The target was a DUF2277 domain-containing protein from Nocardia, possibly a single domain of it, with this sequence: MCSDITRLRGLEPAATEQEIYAAALQYVRKVGGVSGLSTTTKAAVDKAVATIAAATTTLLAELPDHPAADGVEPPLRRNRVREVVTD

Its site was mostly helical, with contributions from the N-terminus and several loops. The binder was a 94-residue helical minibinder, and the first running best was this starting design: SKELKKILKIGYKLAKKKTKKFSPDLRDELAKIIANAAFNMALYGEDEDKDWGHIVYALMKKGKLSSDEAIKLAEKVLKEVYKVLKKEVKKLLQ

Co-folded model of the target and the binder:
Amino acid sequence: MCSDITRLRGLEPAATEQEIYAAALQYVRKVGGVSGLSTTTKAAVDKAVATIAAATTTLLAELPDHPAADGVEPPLRRNRVREVVTD
Amino acid sequence: SKELKKILKIGYKLAKKKTKKFSPDLRDELAKIIANAAFNMALYGEDEDKDWGHIVYALMKKGKLSSDEAIKLAEKVLKEVYKVLKKEVKKLLQ
């Protein structure tokens, strides 16, 4: 039921702010036991997510370049809804 | 499968309807994320965890909502789309 947090290092194009935020929030919800569609601990969650997202941004910037190794991608990059919709 | 693509399209169109107050580009992004999340919840019993942050971020950063408002709207729309897609998935049960 719980999804793994997707690796962001080596993505082309590089991980976006949105992807980093989403990973941070997923981590906080898992570790904090904040599941489902709502949260009652919003202030603590918001603070933790901001801190972790900032640290993750720094981490990805400081790690050596490493080309994307596999076909593992964040949800938005493998979202195929566009194939079934026309704009 | 053609039937699954039809269900995804239903979710996308419904999510676009429920987000009319946002710019066309944001509505398209939200509808794609929400439809995908609702579809996986309805068909595979997944939770919303991997998609939740993407929805909330788009609503806050691009939709300029507070985190409170983004969470409430994300909950409302995702639940509504899920409910409809759950019914459509049940029709596929054969």

All structures and binding changes described here came from computational prediction, and none was measured.

The first candidate, K62A, appeared inconsequential for predicted binding. K62, on binder helix 3, only grazed target Q18, and alanine kept no steady contact, so there was probably little to lose.

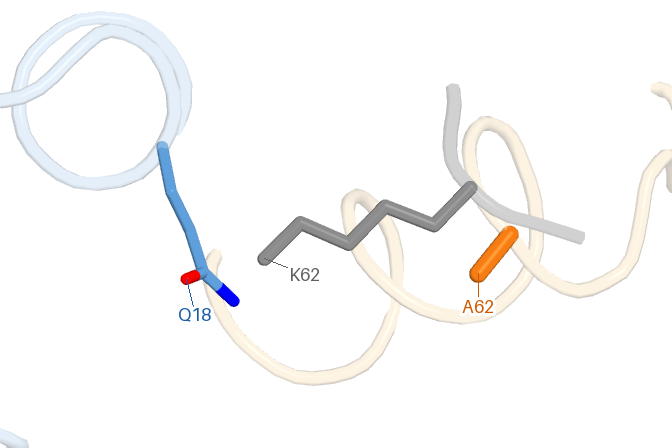
K62A beside target Q18, with the old side chain in gray, the new one in orange and target residues in blue. Each close-up shows one of several predicted models, with close polar atoms joined by dashes; some don't hold up in repeat predictions, and the text doesn't count them.

With E48Y and Y57Q, the modelled bond with the target was weaker than in the running best. On binder helix 3, E48 had formed a salt bridge with target R29, while Y57 had hydrogen-bonded to target E17 and rested against E17, Q18 and Y21. The variant could not be placed reliably on the target. Losing either the charge or the aromatic ring could have been responsible.

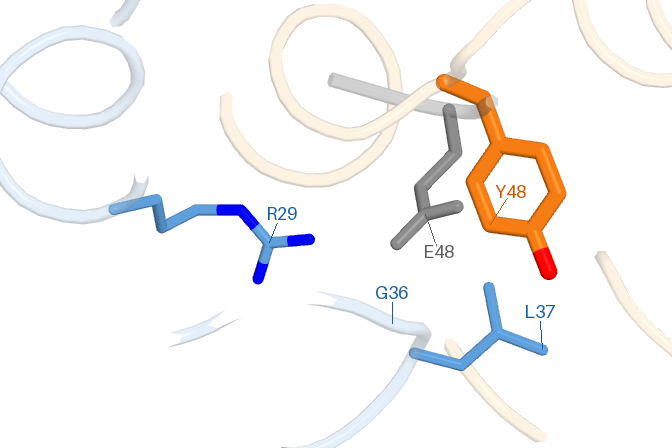
E48Y, laid onto the earlier design's pose, near target R29, G36 and L37.

For K32Y, the computed verdict was neutral. K32, on binder helix 2, lay against target V81 and R82 and made a backbone hydrogen bond with target N79. Tyrosine touched the same residues without that bond, and binder D28 gained a salt bridge with target R82, apparently an even exchange.

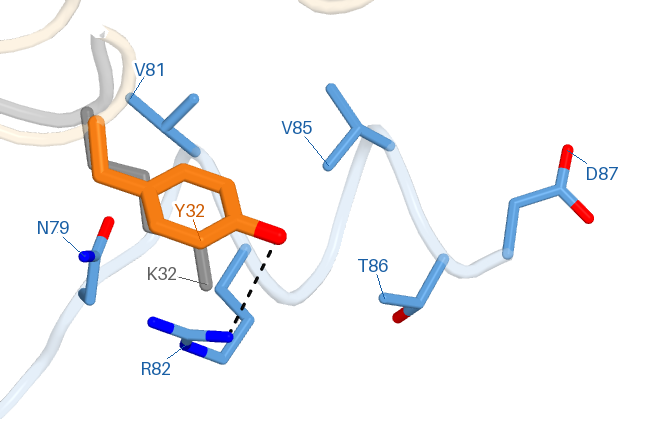
K32Y among target N79, V81 and R82.

Placing E48D and W52K in the running best appeared unfavorable to predicted binding. Binder E48 had paired with target R29, and binder W52 had covered target L25 and R29. No dependable pose emerged. A shorter acid might have reached the arginine poorly, or the lysine might have been repelled by it.

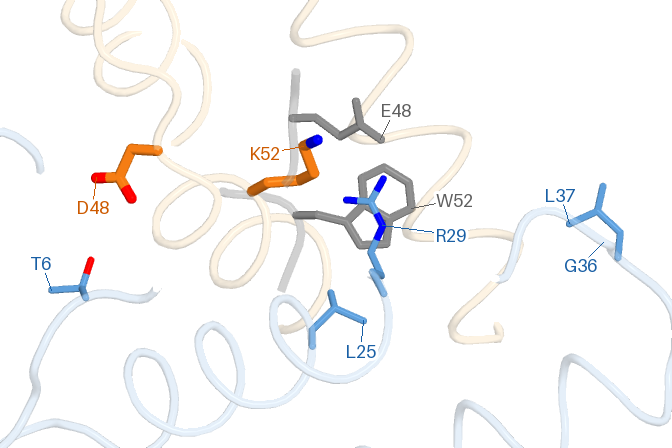
W52K and E48D near target L25, R29 and L37.

In the candidate with K9A and Y57I, predicted binding was weaker. K9, on binder helix 1, had leaned on target V84, and binder Y57 had engaged target E17, Q18 and Y21. The new arrangement was uncertain. Isoleucine offers neither a ring nor a hydroxyl, but its effect could not be separated from that of trimming the lysine.

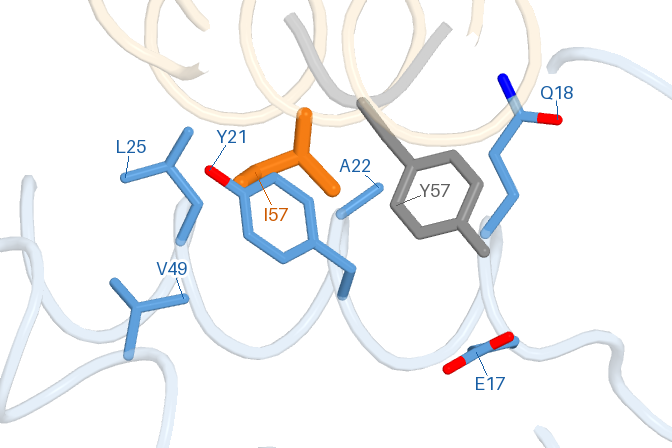
Y57I, laid onto the earlier design's pose, beside target E17, Q18 and Y21.

The pair E29Q and K32R was computed to destabilize binding. Binder E29 had hydrogen-bonded to target Q18, and binder K32 had met target N79, V81 and R82. Both substitutions were chemically conservative, and without a trustworthy pose the contacts offered no explanation.

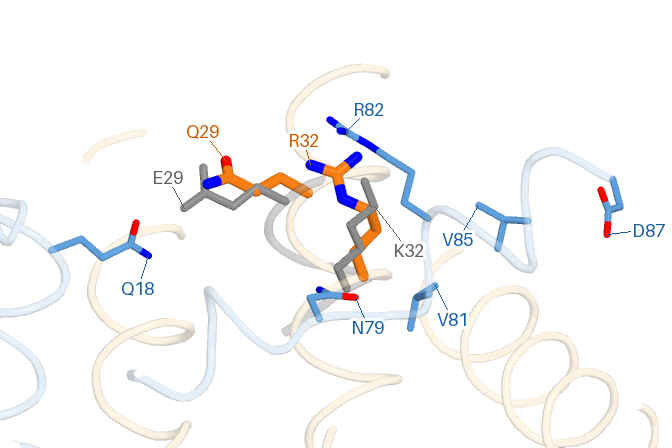
K32R and E29Q with target Q18, N79, V81 and R82.

K9M seemed to make no difference to predicted binding. Methionine kept the lysine's contact with target V84 and added V85, while binder E48 lost its salt bridge with target R29. Position 9 apparently did not need a charge to sit against these valines.

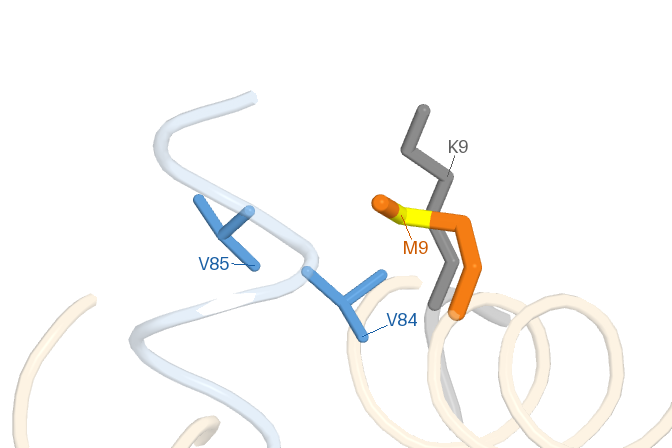
K9M next to target V84 and V85.

With D28V and Y57F, the modelled association was weaker than in the running best. Binder D28 had sat near target D87, a like charge, so removing it might have been expected to help. Phenylalanine kept the ring of binder Y57 but lacked a hydroxyl to offer target E17. The pose was unresolved, leaving either substitution a possible cause.

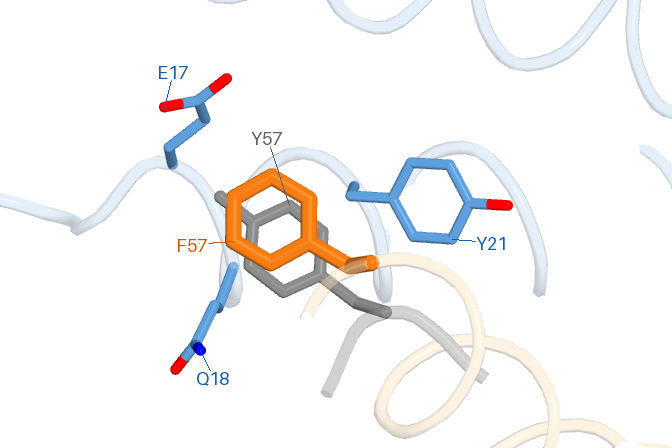
Y57F beside target E17, Q18 and Y21.

L8V came out neutral for predicted binding. On binder helix 1, leucine had only brushed target V81 and V84, whereas valine settled against V84. New polar contacts appeared elsewhere, including a salt bridge from binder E46 to target R78, but binder K32 lost its hold on target N79, V81 and R82. These shifts may have cancelled out.

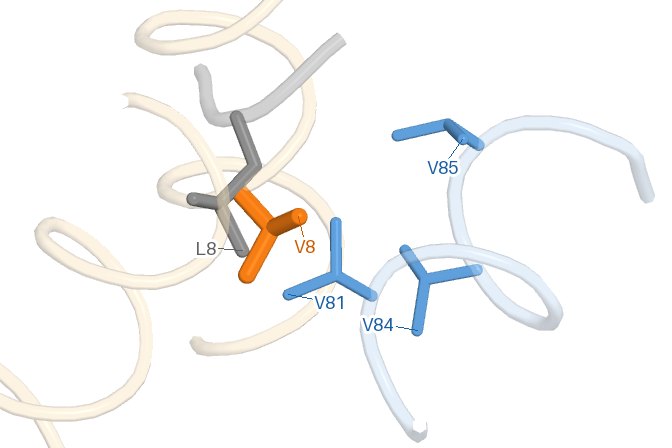
L8V near target V81, V84 and V85.

K32L, placed in the running best, appeared highly favorable to predicted binding. Leucine retained the lysine's contacts with target V81 and R82 and the backbone hydrogen bond with N79, and it also reached target L76. A branched aliphatic side chain probably suited this largely nonpolar patch better than charged lysine or bulkier tyrosine. This candidate became the running best.

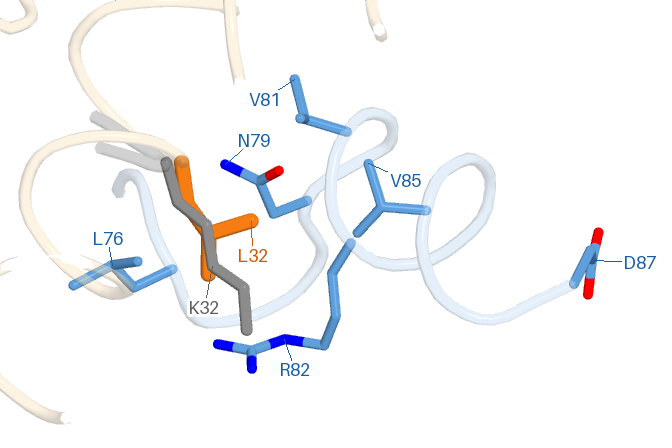
K32L among target L76, N79, V81 and R82.

With H54Y and S66A added, the modelled bond was stronger than in the running best. H54, on binder helix 3, had touched target E19, A22 and P75 and made a backbone hydrogen bond with target Q18. Tyrosine kept all of this and also pressed against target Q18 and L76. Binder position 66, in a loop, had no steady contact before or after. The larger ring was therefore the likelier cause, though it was not tested alone. Both substitutions were carried forward.

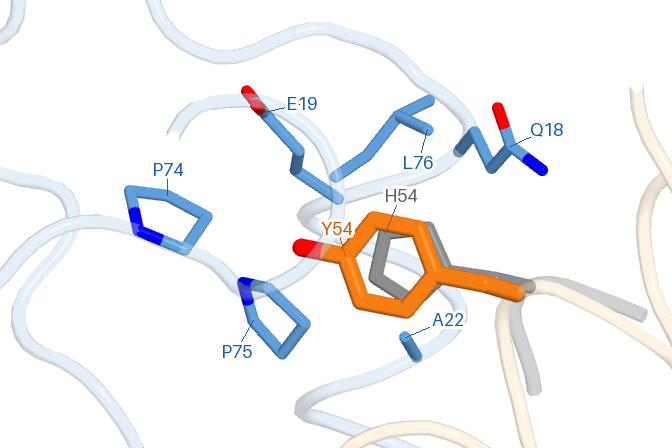
H54Y with target Q18, E19, A22, P75 and L76.

For Y12K, the computed verdict was strongly destabilizing. Y12, on binder helix 1, had lain across target V81 and V85, while lysine scarcely reached V85. Other contacts went too, including that of binder K9 with target V84. A flexible, charged chain was probably a poor replacement for a broad ring over these valines, and Y12 stayed.

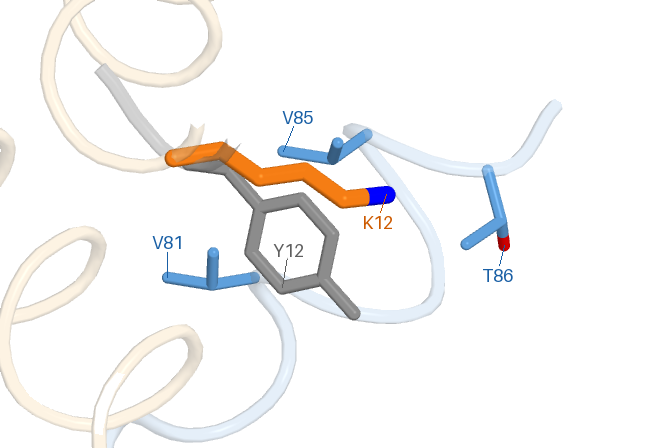
Y12K near target V81, V85 and T86.

Introducing E29F and D49K appeared highly unfavorable to predicted binding. At binder position 29, phenylalanine traded a hydrogen bond with target Q18 for packing against Q18 and L76. D49, on binder helix 3, had touched target Q26 and formed salt bridges with target R29 and K30, whereas lysine only skimmed Q26. Reversing the charge beside these basic residues was a plausible cause, although E29F may have contributed. Neither was kept.

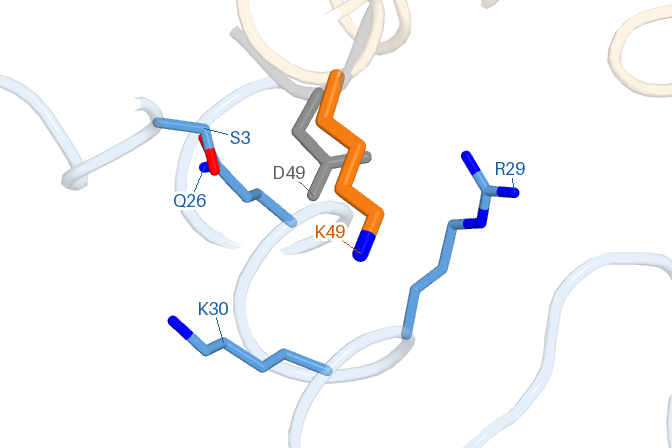
D49K near target Q26, R29 and K30.

In the candidate with D51H and W52V, predicted binding was stronger. On binder helix 3, histidine rested against target P75, which aspartate had hardly reached, while valine gave up most of the tryptophan's contact with target L25 and R29. Binder N36 gained a hydrogen bond to the target P75 backbone and binder F39 met target N79, though some contacts were lost elsewhere. Better seating around the proline may have outweighed the losses, but neither substitution could be credited alone. Both entered the running best.

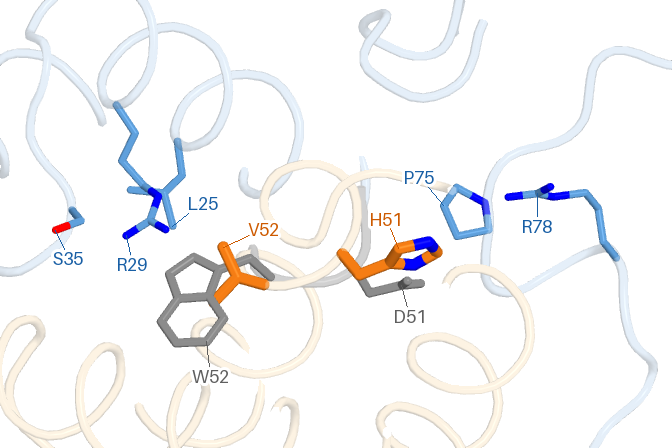
W52V and D51H with target L25, R29 and P75.

The combination of G45W and G53V was computed to be neutral. In a binder loop, G45 had grazed target C2, and tryptophan found no steady partner. On binder helix 3, G53 had been in faint contact with target Y21, A22 and L25, and valine fitted against A22, L25 and Q26. Contacts elsewhere were both gained and lost, and the running best was unchanged.

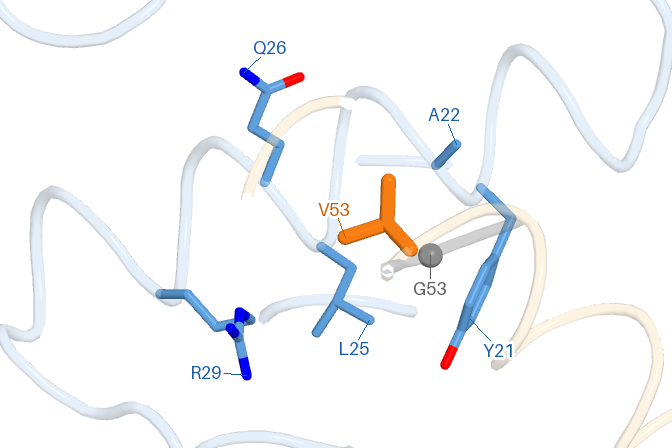
G53V beside target Y21, A22, L25 and Q26.

E75M seemed inconsequential for predicted binding. On binder helix 4, it exchanged a salt bridge with target R29 for contact with target S35. Binder D49 also paired with that arginine in the running best, which may have made this bridge dispensable. The substitution was not retained.

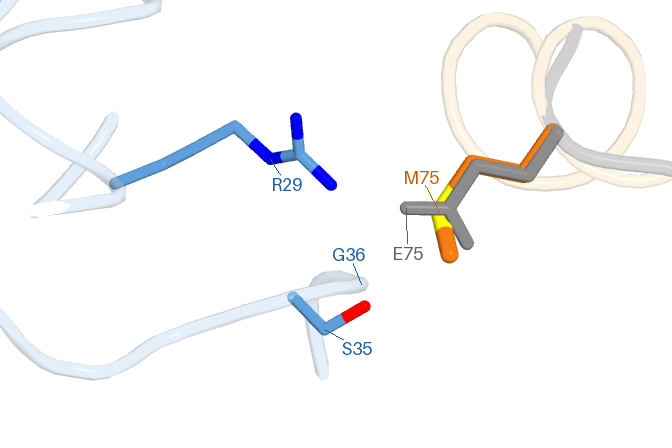
E75M near target R29, S35 and G36.

The best design overall carried K32L, D51H, W52V, H54Y and S66A, and was predicted to bind far better than the start, with a confidently modelled interface: SKELKKILKIGYKLAKKKTKKFSPDLRDELALIIANAAFNMALYGEDEDKHVGYIVYALMKKGKLASDEAIKLAEKVLKEVYKVLKKEVKKLLQ

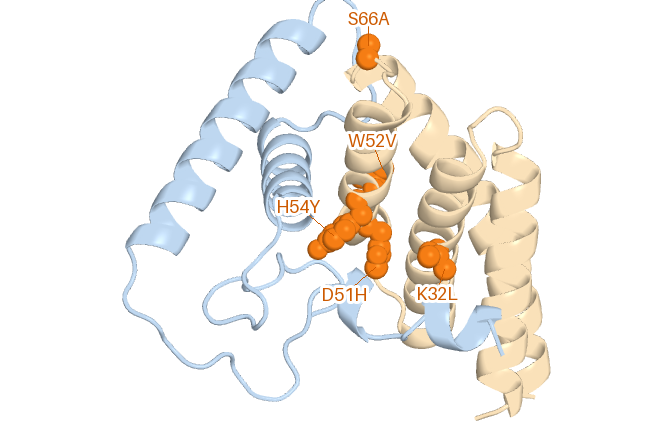
The whole final complex, with the target in pale blue, the binder in pale orange and side chains that differ from the start as orange spheres.

Taken together, the predictions favored nonpolar cover for the target's stretch from P75 to V85. The clearest evidence was for leucine at binder position 32, against target V81 and R82, and for tyrosine over lysine at binder position 12, against target V85. Paired substitutions also supported binder Y54, spanning target Q18, A22, P75 and L76, and binder H51 at the target proline, accompanied by V52. Binder N36 and N40 supplied hydrogen bonds to target N79 in the best model but were never varied.

The predictions also favored keeping an acid at binder position 49, facing target R29, and tyrosine at binder position 57, facing target E17 and Y21. Every candidate that replaced either fared worse, although each carried a second substitution. Binder positions 8, 9, 45, 53, 62 and 75 each tolerated a change without benefit. The choices to avoid, on these predictions, were lysine in place of binder Y12 and, less certainly, lysine at binder positions 49 or 52, close to target R29.